Our target is the PadR C-terminal domain-containing protein from Streptomyces, a predicted transcription regulator.

Target sequence: MLRVFILGVLTPLEAVTCLSPEAARAAEGHAGLRRLDAAVGWGDDRLSVYGRLALEYGLRMTAMHEEWASWAQEQVAELT

The binder we start from: HLEEELEQKKEKLKKTKAGLKRGKEVRKLTKKEKAANKNGDNGPIQFVLDVVKAMIEILEAEEVELKEEIAELEEALAQ

Predicted starting complex, target first:
């Protein structure tokens, strides 16, 4: 879990050091969910409906997390 | 009346069994992917696994109930 409020007490270099692994972990998680989605044969049954909702939530969360962490690194790098 | 209800319950049981078969396969694949995610955040994959496990439990309970209801209807029709 990323603690954004802690970034404010770090030097720019320390903040980038925290954010870079966050982006990498999010990217790996996203790729794993994409592999799962490709492997699963979803149908129209109730389990598939809720399973796809959970999977889609994870895909969107990890993509947004990676995009945010990358953007934040760029913002902090401008302070250096 | 009873014959129509029995056919409806049998159709629902068929769908429940199909969902369980899929759910157990999805659970297996999700556990495999979680184990493969060595350096990534497992939170999202764990969420998928938790949802699938919960759905399996719900469907297993429904399967038991449907089998009991079907047996009662078949007994009633045999009289």
């Amino acid at each position: 879990m990323l603690r954004v409020f802690i970034l404010g007490v770090l030097t720019p270099l320390e903040a980038v050091t925290c954010l870079s692994p966050e982006a990498a972990r999010a990217a790996e998680g996203h790729a794993g969910l994409r592999r799962l989605d490709a492997a699963v044969g979803w149908g129209d049954d109730r389990l598939s409906v809720y399973g796809r909702l959970a999977l889609e939530y994870g895909l969107r969360m990890t993509a947004m997390h990676e995009e945010w962490a990358s953007w934040a690194q760029e913002q902090v790098a401008e302070l250096t | 009346h009873l014959e129509e209800e029995l056919e409806q319950k049998k159709e629902k049981l068929k769908k429940t069994k199909a969902g369980l078969k899929r759910g157990k396969e999805v659970r297996k694949l999700t556990k495999k992917e979680k184990a493969a995610n060595k350096n990534g955040d497992n939170g999202p994959i764990q969420f998928v696994l938790d949802v699938v496990k919960a759905m399996i439990e719900i469907l297993e309970a429904e399967e038991v109930e449907l089998k009991e209801e079907i047996a009662e209807l078949e007994e009633a029709l045999a009289q």

Everything I tell you about structure and binding is computed; nobody has measured any of it.

The first mutant carries Glu33→Met, Asp41→Glu, Pro44→Val and Leu59→Ala, and it is predicted to bind the target worse than the starting design. On the binder's first helix, Glu33 forms a salt bridge with target Arg35. Met33 can't, and it rests on Gly32 and Leu33 instead. In the loop between the helices, Glu41 gains a hydrogen bond to target His65. On helix 2, Val44 swaps Thr62 for Gly58 and Met61, while Ala59 loses Leu47. Losing the charge pair at Arg35 may be what hurts, but four replacements share the result. The starting design stays as the working design.

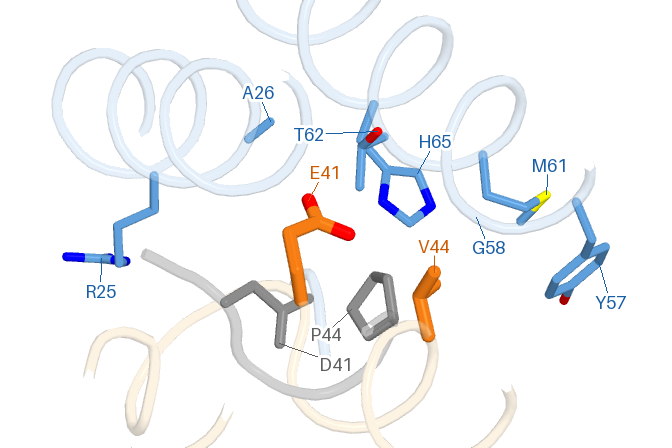
Close-up of Pro44→Val and Asp41→Glu, with old side chains in gray, new ones in orange, and target residues including Ala26, Gly58, Met61 and His65 in blue. Only one of the repeated predictions is pictured each time, with dashes for its possible hydrogen bonds; the text counts only contacts that most of the models share.

Next come Gly19→Ala, Gly40→Ala and Val48→Phe. In silico, this mutant's affinity improves over the working design. Position 48 is on helix 2, where valine touches target Ala54 and Leu55. Phenylalanine keeps both and adds Leu36, Trp42 and Gly51. Ala19, on helix 1, now meets Asp45, and Ala40, in the loop, meets Glu28. A plausible reason is that the larger aromatic ring covers more of a greasy patch, though the two alanines may contribute. All three replacements are carried forward.

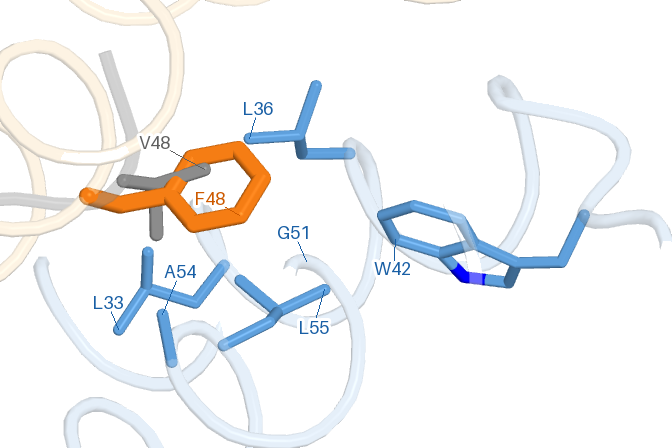
Close-up of Val48→Phe beside target Leu36, Trp42, Gly51, Ala54 and Leu55.

Against this new working design, Val26→Ile, Glu33→Lys, Phe47→Asn and Glu62→Arg together likely lose on binding, and by a wide margin. The model gives no trustworthy placement for this mutant, so its new contacts can't be read. What we know is what was there before: Glu33 paired with target Arg35, Glu62 paired with Arg46, and Phe47 lay against Ala54 and Tyr57. Two of the replacements set a positive charge where a negative one faced an arginine, and repulsion is a likely part of the trouble. The working design is unchanged.

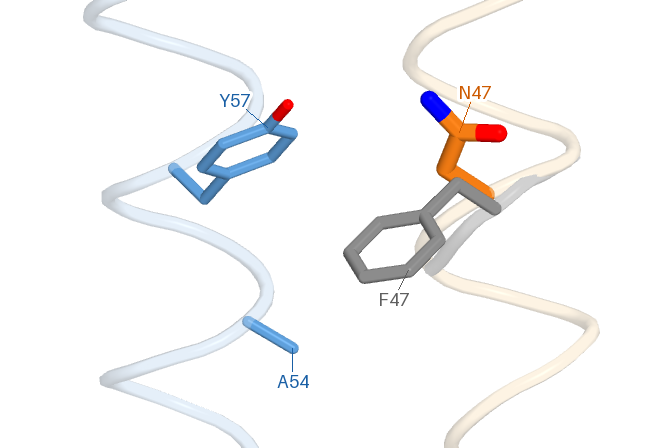
Close-up of Phe47→Asn, with the mutant laid onto the earlier design's pose, near target Ala54 and Tyr57.

Now take the mutant with Thr30→Ile, Asn42→Gln, Leu59→Thr and Glu72→Ala. It is predicted to bind the target better. Yet the replaced residues hardly change their contacts. Ile30, on helix 1, touches target Leu36 just as Thr30 did; positions 42 and 72 have no steady contact before or after, and position 59 is marginal both times. An oily side chain should suit Leu36 better than threonine, which may help, but the contacts don't really explain the gain. All four replacements join the working design.

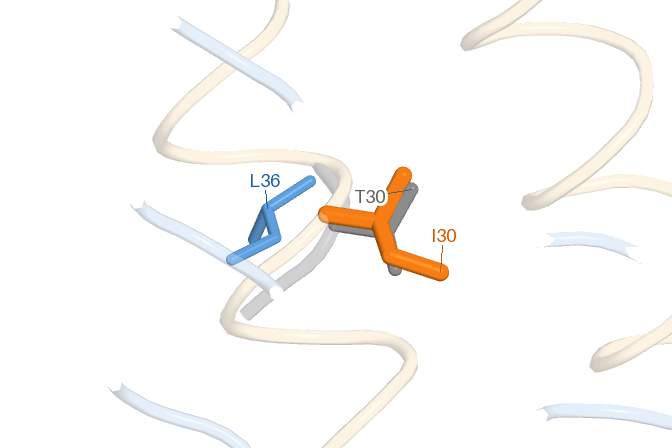
Close-up of Thr30→Ile beside target Leu36.

The next mutant has Ala19→Leu, Glu33→Leu and Thr59→Val. In silico, its affinity declines sharply relative to the working design. Leu19 still touches target Asp45, and position 59 stays marginal. Leu33 keeps Gly32 and Leu36, the oily part of what Glu33 had, but the salt bridge with Arg35 is gone. That leaves an arginine without its charged partner, a reasonable suspect for the loss, though not an isolated one. We go back to the working design.

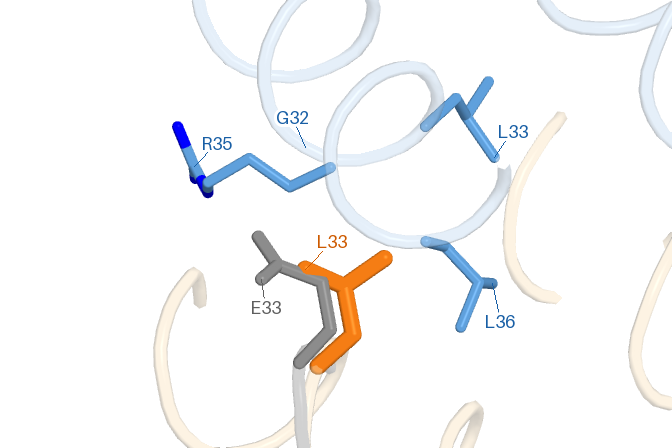
Close-up of Glu33→Leu among target Gly32, Leu33, Arg35 and Leu36.

Against the working design, Leu29→Ile, Asn37→Arg, Phe48→Arg and Glu62→Leu likely lose on binding, again heavily. Here too the model offers no reliable pose, so we can only reason from the old contacts. Phe48 sat among Leu36, Trp42, Gly51, Ala54 and Leu55 of the target. Arginine brings a full positive charge to that mostly nonpolar surface, and that is probably costly. Glu62 also gives up its charge opposite Arg46. Nothing is carried forward.

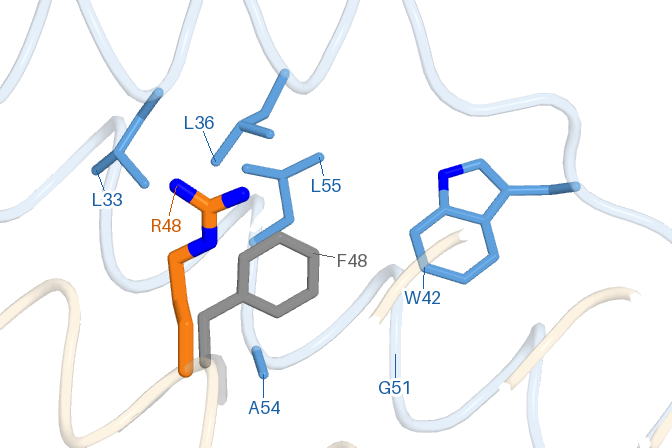
Close-up of Phe48→Arg, with the mutant laid onto the earlier design's pose, near target Leu36, Trp42, Gly51, Ala54 and Leu55.

What about a different aromatic there? The mutant with Asn39→Asp, Phe48→Trp and Glu62→Gln is predicted to bind the target far worse. On paper Trp48 looks generous: it keeps every contact of Phe48, adds Leu33, and makes a hydrogen bond to the backbone of Gly51. Elsewhere, Gln62 loses the salt bridge with Arg46, and Leu29 and Ile45 each lose a target contact. Tryptophan's extra bulk may disturb its neighbors, but the contacts don't account for so large a drop. The working design stands.

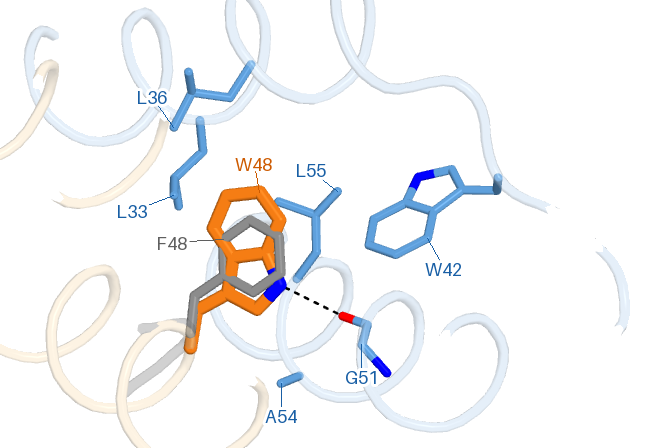
Close-up of Phe48→Trp among target Leu33, Leu36, Trp42, Gly51, Ala54 and Leu55.

Then we have Leu29→Phe, Glu33→Tyr and Phe48→Met. In silico, this mutant's affinity falls far below that of the working design. Met48 holds on to Ala54 and Leu55 and picks up Leu33, but it leaves Leu36, Trp42 and Gly51. Tyr33 makes a hydrogen bond to the backbone of Gly29, yet gives up the salt bridge with Arg35. Phe29 moves from Ala39 to Leu36. Losing both the aromatic ring at 48 and the charge at 33 likely matters, in proportions we can't separate. The working design doesn't change.

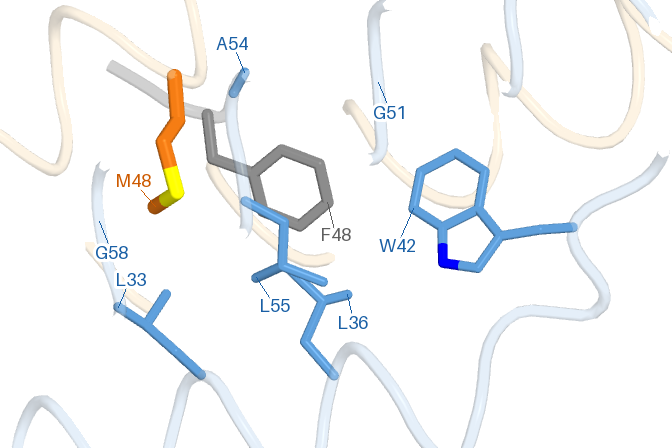
Close-up of Phe48→Met near target Leu33, Leu36, Trp42, Ala54 and Leu55.

Against the working design, Arg22→Tyr, Gly23→Phe, Ala40→Tyr and Ile56→Leu likely lose on binding, once more by a wide margin. On helix 1, Tyr22 keeps a hydrogen bond to the backbone of target Gly41 but loses the salt bridge with Asp45. Its neighbor Phe23 gains Trp42, Leu47 and Ser48. In the loop, Tyr40 reaches both Glu28 and Gly29. So there is more aromatic surface in contact and a worse prediction. The missing charge pair at Asp45 is one likely cause. All four replacements are dropped.

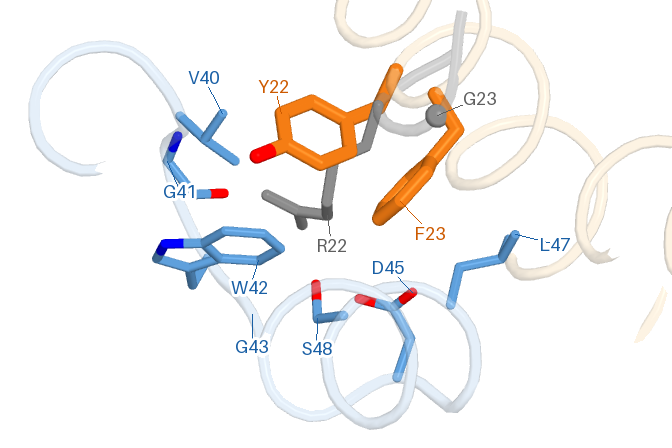
Close-up of Arg22→Tyr and Gly23→Phe near target Gly41, Trp42, Asp45, Leu47 and Ser48.

The mutant with Ala19→Val, Asn37→Arg, Phe48→Glu and Val51→Ala is predicted to bind the target far worse. Glu48 makes a hydrogen bond to the backbone of Leu55 but loses Leu36, Trp42 and Gly51. Ala51, one turn along helix 2, nearly lets go of Tyr50 and Ala54. Arg37 pairs with target Glu28, but sits close to the like-charged Arg35. Swapping an aromatic ring for a negative charge on an oily patch is the likeliest problem. We keep the working design.

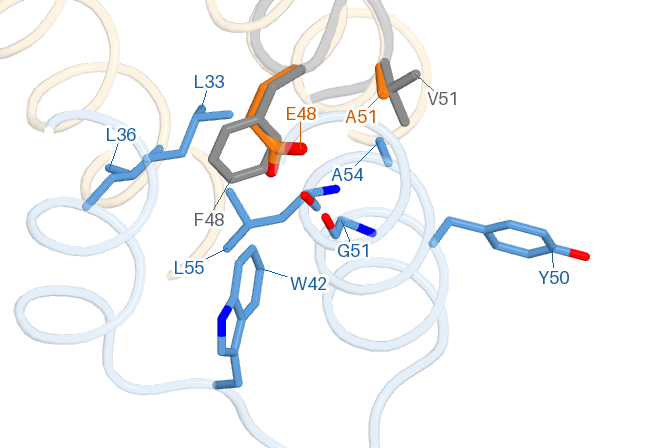
Close-up of Phe48→Glu and Val51→Ala among target Leu36, Trp42, Tyr50, Gly51, Ala54 and Leu55.

Now Gly23→Tyr, Asn37→Lys, Asn39→Trp and Ala40→Asp. In silico, this mutant's affinity drops far below the working design's. In the loop, Lys37 lies against Glu28 and Asp40 against Arg25, so opposite charges do meet. On helix 1, Tyr23 gains Leu47, while its neighbors shift: Ala19 loses Asp45, and Arg22 and Val26 both lose Trp42. The bulky tyrosine in place of glycine may be pushing that helix out of place. The working design remains.

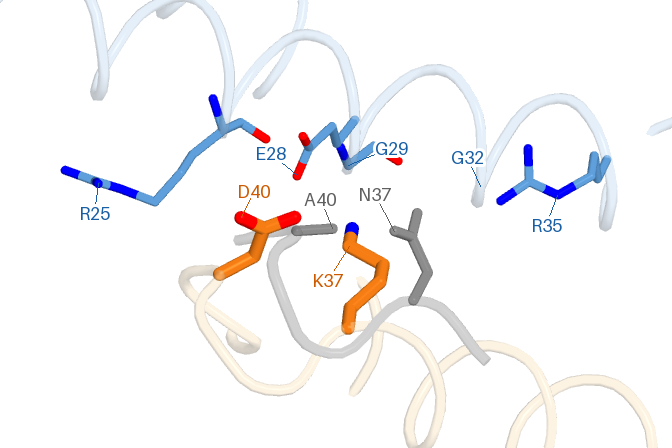
Close-up of Asn37→Lys and Ala40→Asp near target Arg25, Glu28 and Arg35.

Against the working design, Lys38→Pro, Ile56→Met and Glu62→Asp likely tie on binding. Lys38 had no steady target contact, and neither does Pro38. Position 56 only grazes Leu47 either way. Asp62 is shorter than glutamate and loses the salt bridge with Arg46, and Asn37 loses its hydrogen bond to the backbone of Glu28. Since the prediction hardly moves, those two interactions may be worth little here, unless something else offsets them. With no gain, none of the three is adopted.

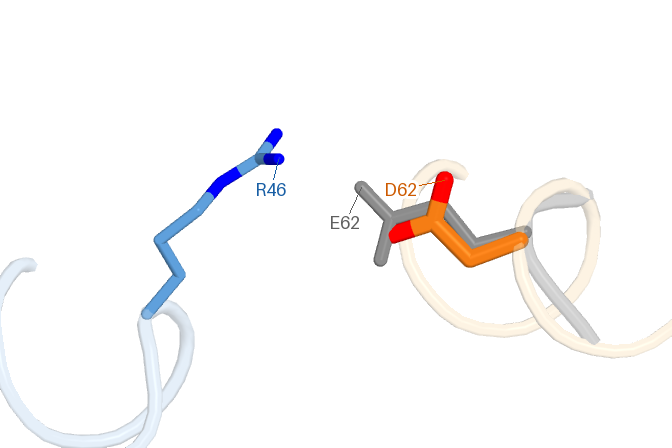
Close-up of Glu62→Asp near target Arg46.

The next mutant combines Arg22→Thr, Ile45→Tyr, Met55→Trp and Glu62→Asp, and is predicted to bind the target far worse. Tyr45, on helix 2, looks busy, with hydrogen bonds to the backbone of Gly29 and Leu33 and contact with Gly32 and Leu36. Trp55 keeps Leu47 but loses Arg46 and Tyr50. Thr22 is too short and uncharged to replace Arg22, so the salt bridge with Asp45, the hydrogen bond to the backbone of Gly41 and the contact with Trp42 all go. That is a likely reason. Asp62 is a weaker suspect, having just appeared in a tie. The working design holds.

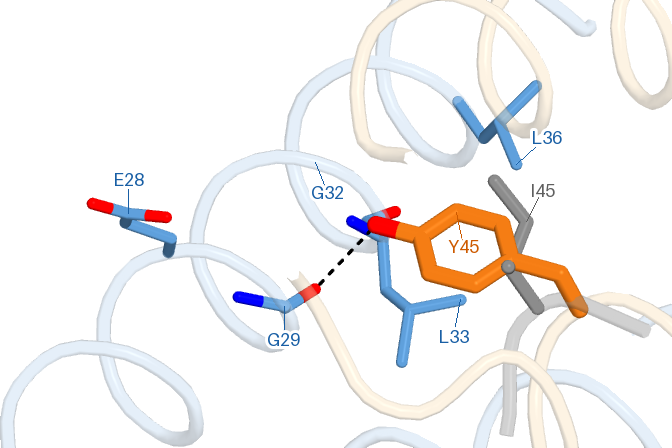
Close-up of Ile45→Tyr among target Gly29, Gly32, Leu33 and Leu36.

Next, Phe47→Met, Phe48→Asn, Ile58→Arg and Glu62→Lys. In silico, this mutant's affinity declines relative to the working design. Met47 keeps Ala54 and Tyr57. Asn48 keeps Ala54 and Leu55 but loses Leu36, Trp42 and Gly51, and a small polar side chain is likely a poor match for that surface. Lys62 loses the salt bridge with Arg46, and Arg58 finds no steady contact. The replacements are set aside.

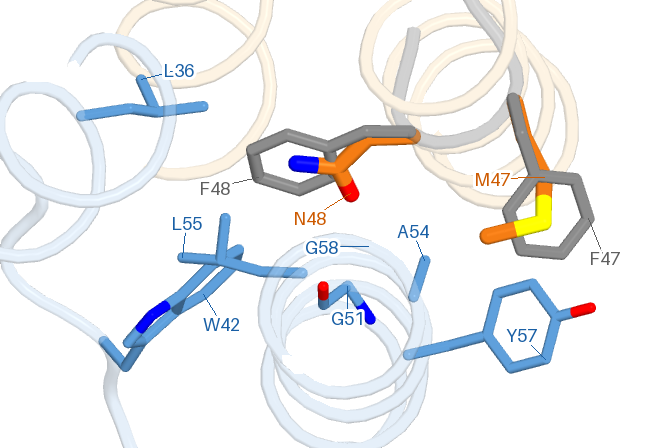
Close-up of Phe48→Asn and Phe47→Met near target Leu36, Trp42, Ala54, Leu55 and Tyr57.

Against the working design, Leu29→Trp, Phe47→Glu, Phe48→Trp and Met55→Gln likely lose on binding. Trp48 again gains Leu33 and the hydrogen bond to the backbone of Gly51, and Trp29 adds Val40 to Ala39. But Glu47 has no steady contact left, where Phe47 had Ala54 and Tyr57, and Gln55 loses Arg46. A charged side chain replacing an aromatic one at 47 probably hurts. The working design carries on as it was.

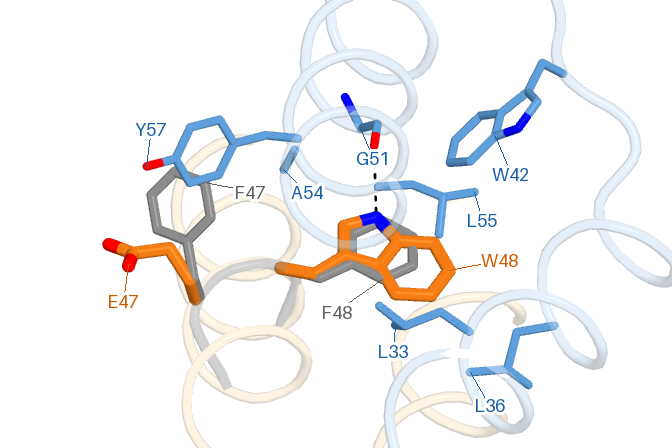
Close-up of Phe48→Trp and Phe47→Glu among target Leu33, Trp42, Gly51, Ala54 and Tyr57.

The mutant with Asn37→Asp, Asn39→Ala, Ala40→Val and Pro44→Gly is predicted to bind the target worse. Asp37 trades a hydrogen bond to the backbone of Glu28 for a negative charge near that same glutamate, and repulsion is a likely cost. Val40 still touches Glu28. Gly44, at the start of helix 2, loses the firm contact Pro44 had with Thr62. None of this is kept.

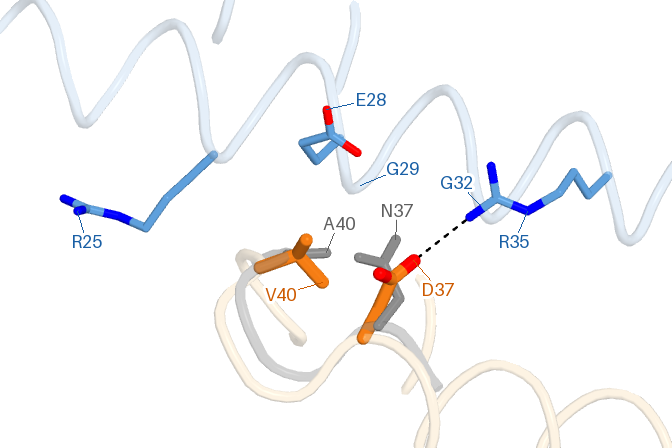
Close-up of Ala40→Val and Asn37→Asp near target Arg25, Glu28 and Arg35.

Then Arg22→Met, Asn39→Tyr and Pro44→Val. In silico, this mutant's affinity declines relative to the working design. Met22 touches Val40, Trp42, Leu47 and Ser48, a wider oily contact than Arg22 makes, but it can't form the salt bridge with Asp45 or the hydrogen bond to the backbone of Gly41. Those polar losses likely outweigh the gain. Val44 shifts from Thr62 to Gly58 and Met61, as it did in the very first mutant. The working design is left unaltered.

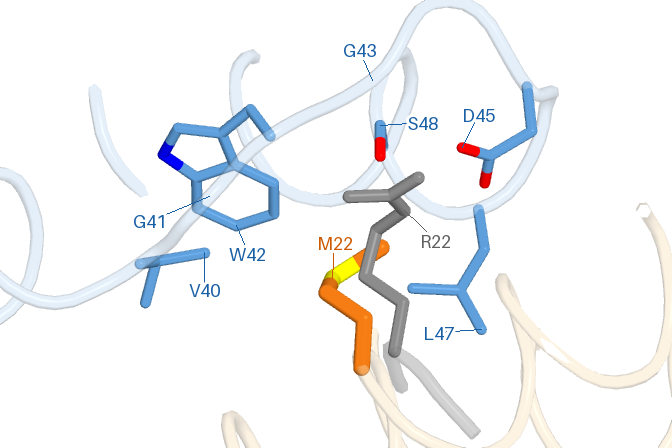
Close-up of Arg22→Met near target Val40, Gly41, Trp42, Asp45, Leu47 and Ser48.

That was the last mutant, so the working design is the overall best. It is the start plus Gly19→Ala, Thr30→Ile, Gly40→Ala, Asn42→Gln, Val48→Phe, Leu59→Thr and Glu72→Ala, and it is predicted to bind far better than the start.

Final sequence: HLEEELEQKKEKLKKTKAALKRGKEVRKLIKKEKAANKNADQGPIQFFLDVVKAMIEITEAEEVELKEEIAALEEALAQ

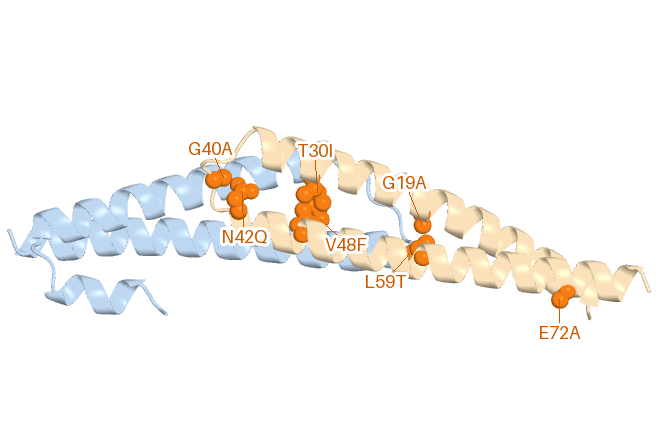
The whole final complex, with the target in pale blue, the binder in pale orange, and the side chains that differ from the start as orange spheres.

So what does this target want from a binder? The predictions favor an oily center with charges matched around it. At 48 they favor phenylalanine, facing Leu36, Trp42, Gly51, Ala54 and Leu55; valine ranks lower, and so does every mutant with Trp, Met, Asn, Glu or Arg there. Nearby, they favor Phe47 against Ala54 and Tyr57, Met55 against Arg46, Leu47 and Tyr50, and Ile30 against Leu36.

On helix 1, keep Arg22 for Asp45 and Glu33 for Arg35. Every mutant that replaces either one is predicted to do worse, even when oily contact survives or grows. Glu62 looks more forgiving, since aspartate there came with a tie.

In and around the loop, the favored choices are modest: alanine at 40, proline at 44, and an uncharged asparagine at 37, near both Glu28 and Arg35. Avoid charge on the oily patch, like charges facing each other, and large side chains at 23. And don't judge a mutant by its number of contacts, because several with new ones rank lower. Most replacements came in groups, so treat these as leanings, not as proof about any single residue.